# Designing a minibinder against a Bacteroidota HPt domain-containing protein

Target sequence: MSDQGPDLSQLERLCRGDRNKMAAFIDQYLSDSPALFRMLEAACDSGDARALANAAHDLRPHVHFMGAKVLLDLLVTIDRDARQDPPVVRADLVKALLPMVSPLDKALRAVIHFDPGP

Starting binder: DEEDENYEFVFPVRRGDGIIYVVRVSKKLLYELFEADLRGDEEAVERILDRIWKMAEEIARRLQ

The two are predicted to dock like this:
């Protein structure tokens, strides 16, 4: 199945096809997301529902604009469940999403790397 | 008091023999854009993007 790559059609519509504007959002994702995913993992490992919700919350716009819909849906559920009363730490969902991060990063780097050439 | 935390620009970077402009938005502004997009508020999306790109164009103009 070919659902592992980013779907950049939404970002492309928002940027009206301007690849430099698209690259700006992709660069921001690649710059900011590694620390956020580390915080998500650490919060999950420690059972800290509030930190887990906060990390998931901060990741949602990034992942949304990259069009990674499965990853976004997982983050939305993690965020929501961690804020319940009583809170629920969805370690099963965190474990499911983390392997998706490296392939997404590679696909996004290929997009921004493709234009400039060596 | 908190306006500084809403906006952040990062300068253009050189790629190959051209220059691209990297625009970074604050966490708060990125979330505002995200929420406007989710609720289908196209006018708010356009307004926020216009602000972002006008700031990026000013930076580009000064750096050429």
């Amino acid at each position: 199945m070919s659902d592992q790559g980013p779907d950049l059609s939404q970002l492309e519509r928002l940027c009206r096809g301007d690849r430099n504007k698209m690259a700006a959002f992709i660069d921001q994702y690649l710059s900011d997301s590694p620390a956020l995913f580390r915080m998500l993992e650490a919060a999950c490992d420690s059972g800290d529902a509030r930190a887990l919700a906060n990390a998931a919350h901060d990741l949602r716009p990034h992942v949304h604009f990259m069009g990674a819909k499965v990853l976004l849906d997982l983050l939305v559920t993690i965020d929501r469940d961690a804020r319940q009363d009583p809170p629920v730490v969805r370690a099963d969902l965190v474990k499911a999403l983390l392997p998706m991060v490296s392939p997404l990063d590679k696909a996004l780097r290929a997009v921004i790397h493709f234009d400039p050439g060596p | 008091d908190e306006e500084d935390e809403n906006y952040e620009f990062v300068f253009p970077v050189r790629r190959g023999d051209g220059i691209i402009y990297v625009v970074r938005v604050s966490k708060k502004l990125l979330y505002e854009l995200f929420e406007a997009d989710l609720r289908g508020d196209e006018e708010a999306v356009e307004r926020i993007l216009d602000r972002i790109w006008k700031m990026a164009e000013e930076i580009a103009r000064r750096l050429q």

Every structure here, and every gain, loss or tie in binding, is a computed estimate rather than a measurement.

## The first helix and neighboring strands

Round 1 changes the binder's Arg15 to Phe and Leu30 to Ser. Arg15 grazes the target's Ile112 and His113, while Leu30, on the first helix, nestles among target Phe25, Pro61, His62 and Phe65. Predicted affinity is far lower, and the starting design remains the running best. No reliable pose emerges, plausibly because small, polar serine cannot fill that largely hydrophobic site.

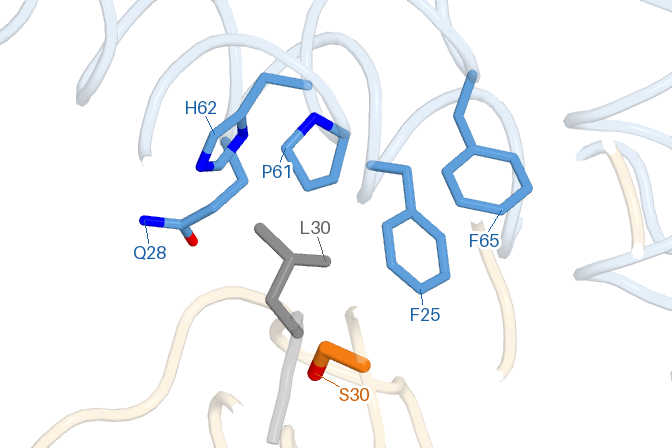
Leu30 to Ser, with the old side chain gray, the new one orange, and target Phe25, Pro61, His62 and Phe65 blue. Here and below, any dashes link polar atoms that lie close in one sampled model; the text counts only contacts that most of the models share.

Round 2 takes Tyr21 to Leu and Asp37 to Arg. Tyr21, on the second strand, brushes target Ala24, and Asp37, on the first helix, hydrogen-bonds to target Gln10 and His64. Computed binding goes down sharply. The pose is uncertain, but a long cation may be unable to replace aspartate as a hydrogen-bond acceptor.

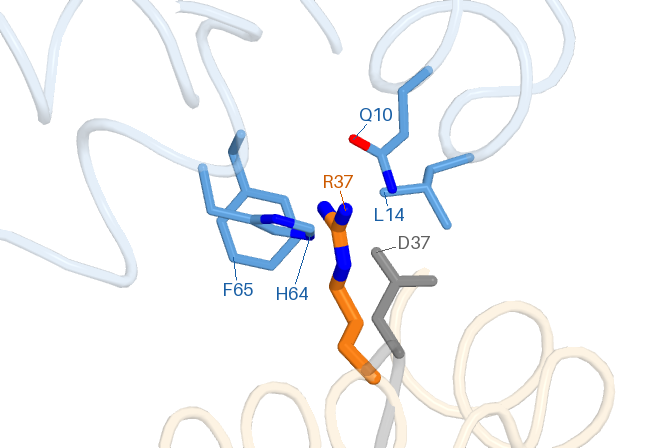
Asp37 to Arg, overlaid on the earlier pose near target Gln10 and His64.

Round 3 changes Asn6 to Glu, at a loop position without steady contact, and Arg15 to Glu, beside target Ile112 and His113. The variant is predicted to bind worse. Neither glutamate finds a partner, and the binder shifts, bringing its Phe9 against target Phe25. The added negative charge may be responsible.

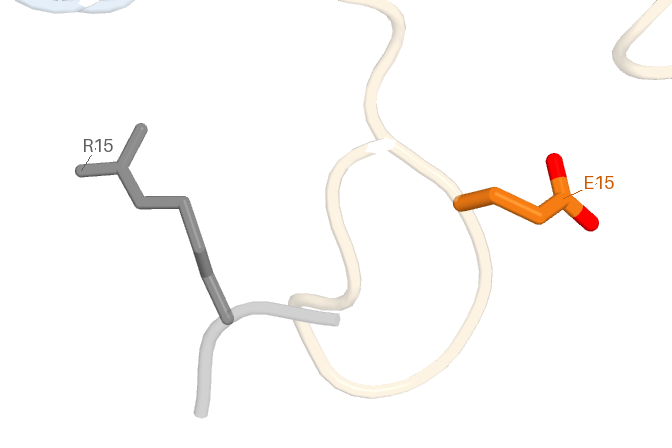
Arg15 to Glu, with the old binder overlaid on the new pose and no target residue near enough to draw.

Round 4 combines Ile20 to Leu, Arg24 to His and Trp53 to Tyr. Ile20 touches target Asn20, Arg24 lies against target Gln28 and pairs with Asp32, and Trp53 covers target Lys21 and Phe25. A weaker binder is expected. In a shifted pose, Leu20 skims target Ala24, His24 has no lasting partner, and Tyr53 meets target Arg16, Lys21 and the Leu14 backbone. Losing the salt bridge and tryptophan's broad ring could both matter.

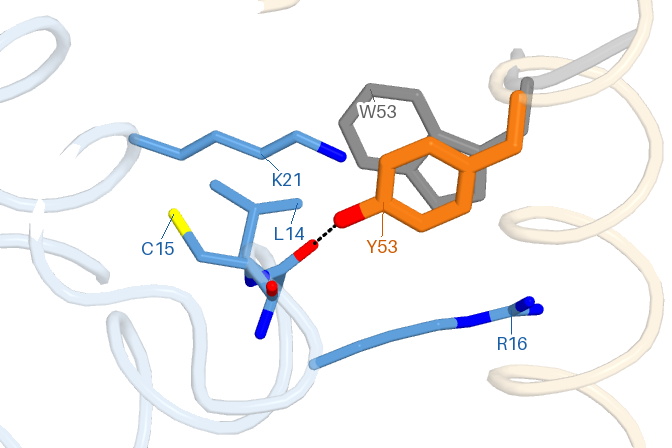
Trp53 to Tyr near target Leu14, Arg16 and Lys21, with the old binder overlaid on the new pose.

Round 5 alters the strands: Phe11 to Arg, Ile19 to Thr and Val22 to Leu. Only Val22 has a steady contact, with target Asp27. Predicted affinity is higher, and this becomes the running best. Arg11 forms a salt bridge with Asp27, while the longer Leu22 spreads over target Ala23, Ala24, Asp27 and Phe114. Thr19 stays free, and the binder's Gly16 backbone bonds to target Asp115. Charge pairing and wider packing probably help, though their shares cannot be separated.

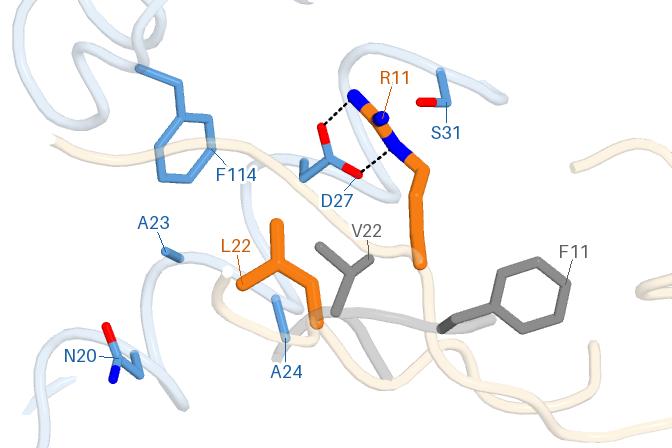
Val22 to Leu and Phe11 to Arg beside target Ala23, Ala24, Asp27 and Phe114.

## The loops and adjoining positions

Round 6 brings Val25 to Tyr, Asp37 to Met and Leu38 to Tyr. Val25, in the loop before the first helix, makes a backbone hydrogen bond to target Gln28. Asp37 bonds to target Gln10 and His64, and Leu38 grazes that histidine. The set is predicted to destabilize the complex greatly. Tyr25 rests on target Phe25, Met37 on target Arg13 and Phe65, and Tyr38 on nothing steady. The new packing apparently cannot repay the lost hydrogen bonds.

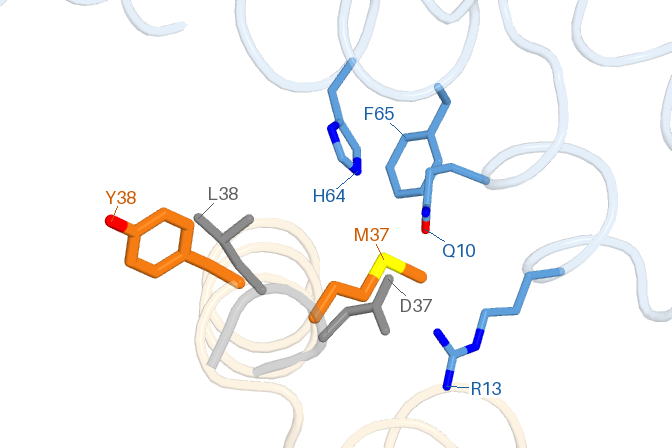
Asp37 to Met and Leu38 to Tyr near target Gln10, Arg13, His64 and Phe65, with the old binder overlaid on the new pose.

Round 7 changes Phe9 to Asp in a loop and Ala60 to Val in the second helix. Neither old residue steadily touches the target. Computed binding goes up, and both replacements join the running best. The new residues also lack partners, and the binder's Gly16 loses its bond to target Asp115, so the contacts do not explain the gain.

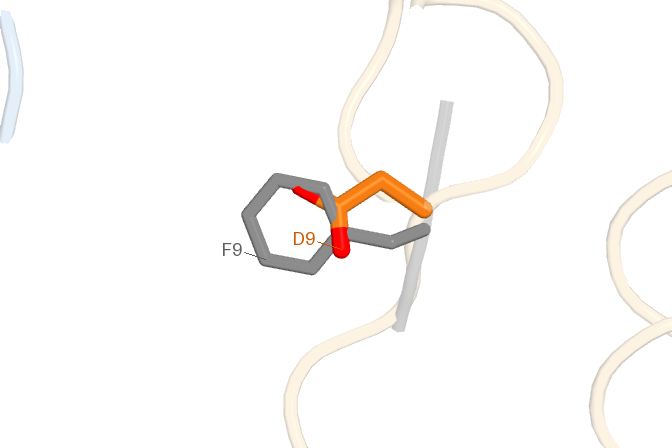
Phe9 to Asp, with no target residue close enough to show.

Round 8 tries Val25 to Ala, Leu38 to Glu and Met55 to Leu. In the running best, Val25 leans on target Phe25 as well as bonding to Gln28, Leu38 skims target His64, and Met55 has no partner. Predicted affinity is much lower. Ala25 keeps the backbone bond but loses Phe25, contacts at the other two positions are unchanged, and binder Arg11 parts from target Asp27. Alanine may be too small to seat the loop.

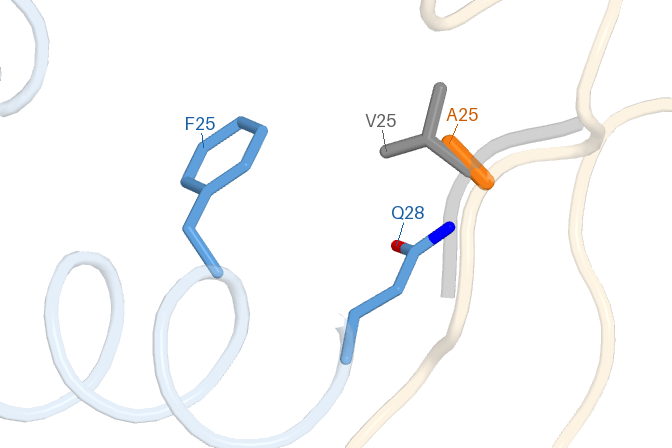
Val25 to Ala beside target Phe25 and Gln28.

Round 9 joins Asp4 to Pro, Val25 to Ala and Tyr31 to Met. Asp4 makes no steady contact, Val25 meets target Phe25 and Gln28, and Tyr31 lies across target His57 and Pro61, hydrogen-bonding to the histidine. This variant is predicted to bind far worse. Pro4 stays free, Met31 keeps the packing without the hydrogen bond, and Ala25 again misses Phe25. Either loss could contribute.

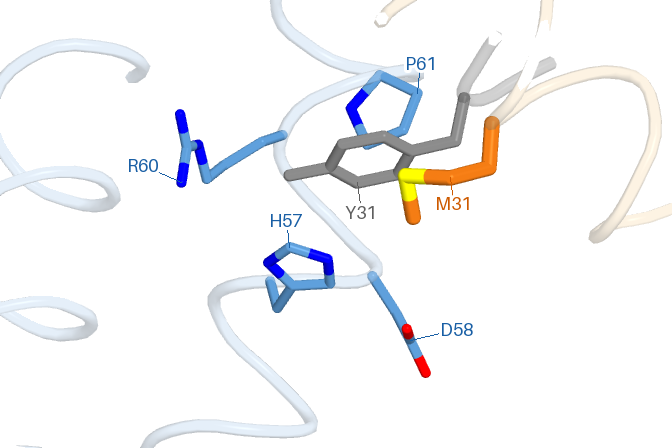
Tyr31 to Met against target His57 and Pro61.

Round 10 changes Ile20 to Leu, at a faint contact with target Asn20, and Ile48 to Val, which has no target partner. Computed binding is about the same, and neither is kept. Leu20 sits more fully against Asn20 and Val48 remains free, suggesting that both positions tolerate similar aliphatic side chains.

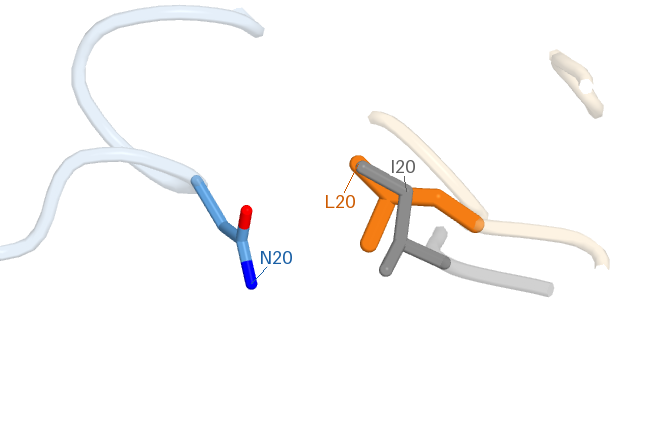
Ile20 to Leu next to target Asn20.

Round 11 makes Arg24 to Phe, Val25 to Pro and Tyr31 to Met. On the target, Arg24 engages Gln28 and Asp32, Val25 meets Phe25 and Gln28, and Tyr31 holds His57 and Pro61. The result is expected to be a much weaker binder. Phe24 lies on target Asp27 and Gln28 but cannot form a salt bridge, Pro25 loses Phe25, and Met31 lacks the hydrogen bond. Binder Arg11 switches from Asp27 to Asp32. Nonpolar packing seems a poor substitute for these polar contacts.

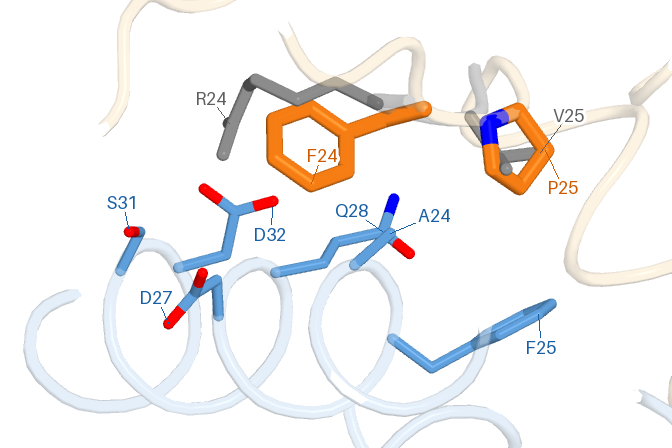
Arg24 to Phe and Val25 to Pro near target Phe25, Asp27, Gln28 and Asp32.

Round 12 combines Arg15 to Glu, Thr19 to Ile and Val25 to Ala. Arg15 now hydrogen-bonds to target Asn20, Thr19 is free, and Val25 contacts target Phe25 and Gln28. Computed binding drops steeply. The pose moves: Ile19 lands on target Ala24 and Phe25, Glu15 and Ala25 disengage, and binder Arg11 and Leu22 leave target Asp27. Round 3 also shifted with Glu15, hinting that an acid there disturbs the strands' placement.

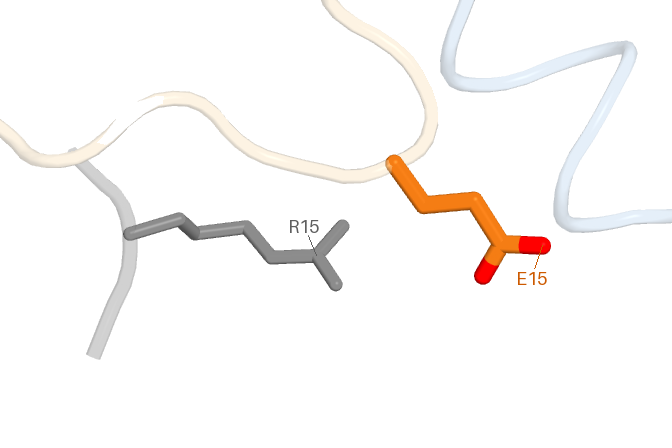
Arg15 to Glu, with the old binder superposed on the new pose and no target residue within drawing range.

## The helical face and its flanks

Round 13 introduces Tyr31 to Gln, Phe34 to Tyr and Leu49 to Tyr. Tyr31 contacts target His57 and Pro61, Phe34 fits among target Arg60, Pro61, His64 and Phe65, and Leu49 touches target Leu14. Predicted affinity is lower. Gln31 keeps the His57 bond but loses Pro61, Tyr34 bonds to Arg60 but leaves Phe65, and Tyr49 extends to target Cys15 and Arg16. Binder Leu30 also loses target Phe25, so looser hydrophobic packing is a likely cause.

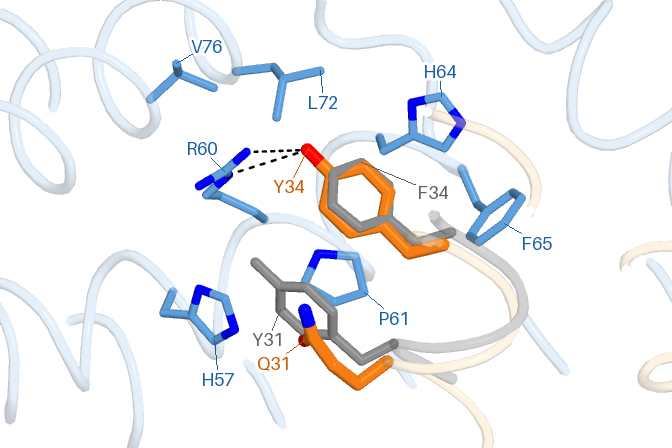
Phe34 to Tyr and Tyr31 to Gln among target His57, Arg60, Pro61, His64 and Phe65.

Round 14 changes Leu30 to Arg, Leu33 to Ile and Glu46 to Asn. Both leucines press on target Phe25 and Phe65, with Leu30 also reaching Pro61 and His62, while Glu46 pairs with target Arg16. These replacements are predicted to destabilize the complex severely. Arg30 hydrogen-bonds to His62, but neither it nor Ile33 touches Phe25, and Asn46 only grazes Arg16. New salt bridges elsewhere seemingly cannot offset putting a charge in the hydrophobic patch.

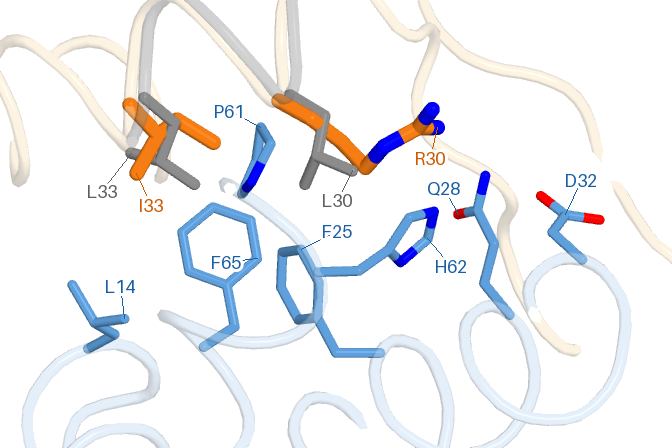
Leu30 to Arg and Leu33 to Ile near target Phe25, His62 and Phe65.

Round 15 tries Arg15 to Lys, Leu38 to Asn and Glu46 to Lys. Arg15 bonds to target Asn20, Leu38 brushes target His64, and Glu46 pairs with target Arg16. Predicted affinity is essentially unchanged, so the running best stands. Lys15 and Asn38 make only glancing contacts, and Lys46 has no steady one. The Arg16 salt bridge appears dispensable, perhaps because water competes for it.

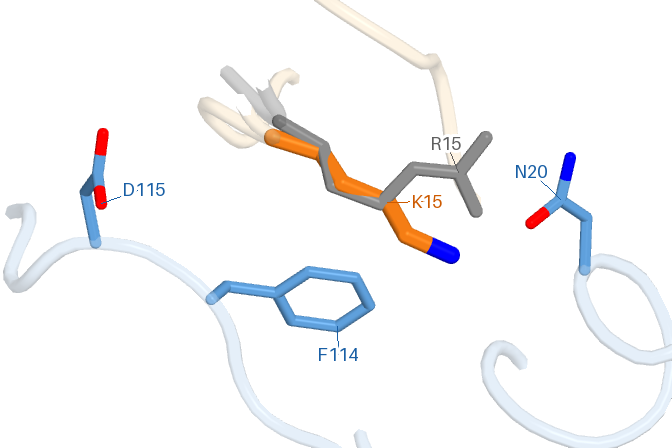
Arg15 to Lys near target Asn20, Phe114 and Asp115.

Round 16 takes Leu22 to Ile, Val25 to Ala and Val60 to Ala. Leu22 covers target Ala23, Ala24 and Asp27, Val25 meets target Phe25 and Gln28, and Val60 has no partner. The design is predicted to bind much worse. Ile22 and Ala60 make no lasting contact, Ala25 retains only its backbone bond, and binder Arg11 loses Asp27. Isoleucine's branching may fit less well than leucine's, though Ala25 clouds the reading.

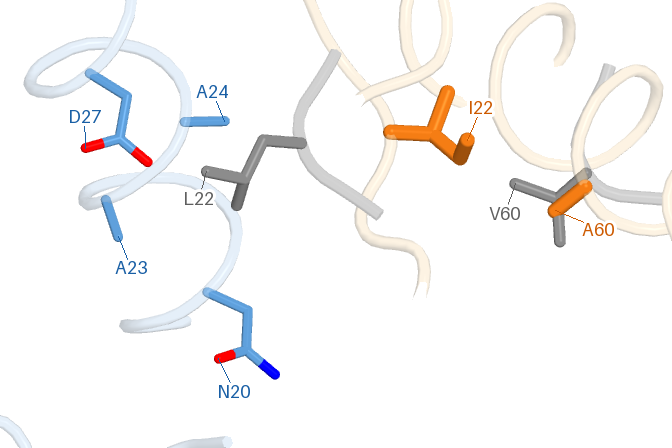
Leu22 to Ile and Val60 to Ala, shown with target Ala23, Ala24 and Asp27.

Round 17 pairs Phe34 to Asn with Asp37 to Lys. Phe34 sits among target Arg60, Pro61, His64 and Phe65, while Asp37 bonds to His64 and touches Phe65. Computed binding goes far down. No dependable pose is found, but removing the ring and reversing the nearby charge would plausibly undo this part of the interface.

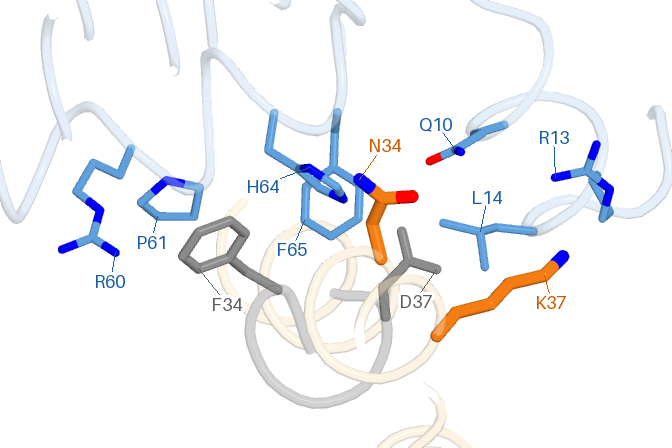
Phe34 to Asn and Asp37 to Lys, overlaid on the earlier pose near target Arg60, Pro61, His64 and Phe65.

## The whole interface

The best design overall comes from round 7 and is predicted to bind far better than the start. It carries Phe9 to Asp, Phe11 to Arg, Ile19 to Thr, Val22 to Leu and Ala60 to Val, and its interface is modelled with confidence.

Final binder: DEEDENYEDVRPVRRGDGTIYLVRVSKKLLYELFEADLRGDEEAVERILDRIWKMAEEIVRRLQ

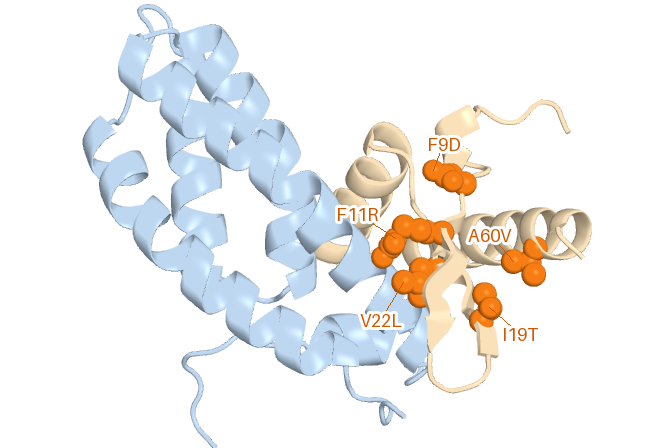
The final complex, with the target pale blue, the binder pale orange and side chains that differ from the start as orange spheres.

The predictions favor a hydrophobic center over the target's Phe25, Pro61 and Phe65, supplied by the binder's Val25, Leu30, Leu33 and aromatic Phe34 and Trp53. Around it they favor matched polar partners: Arg11 for target Asp27, Arg24 for target Asp32, Tyr31 for target His57 and Asp37 for target His64. Leucine at binder position 22 suits the target's Ala23 and Ala24, while binder Asp9 and Val60 are favored together for no evident reason.

Because replacements always come in groups, these preferences are inferences. Binder positions 20, 38, 46 and 48 appear to have some latitude. The predictions argue against polar or charged residues at 30 and 34, a positive charge at 37, an acid at 15, and exchanging Val25 for alanine, proline or tyrosine.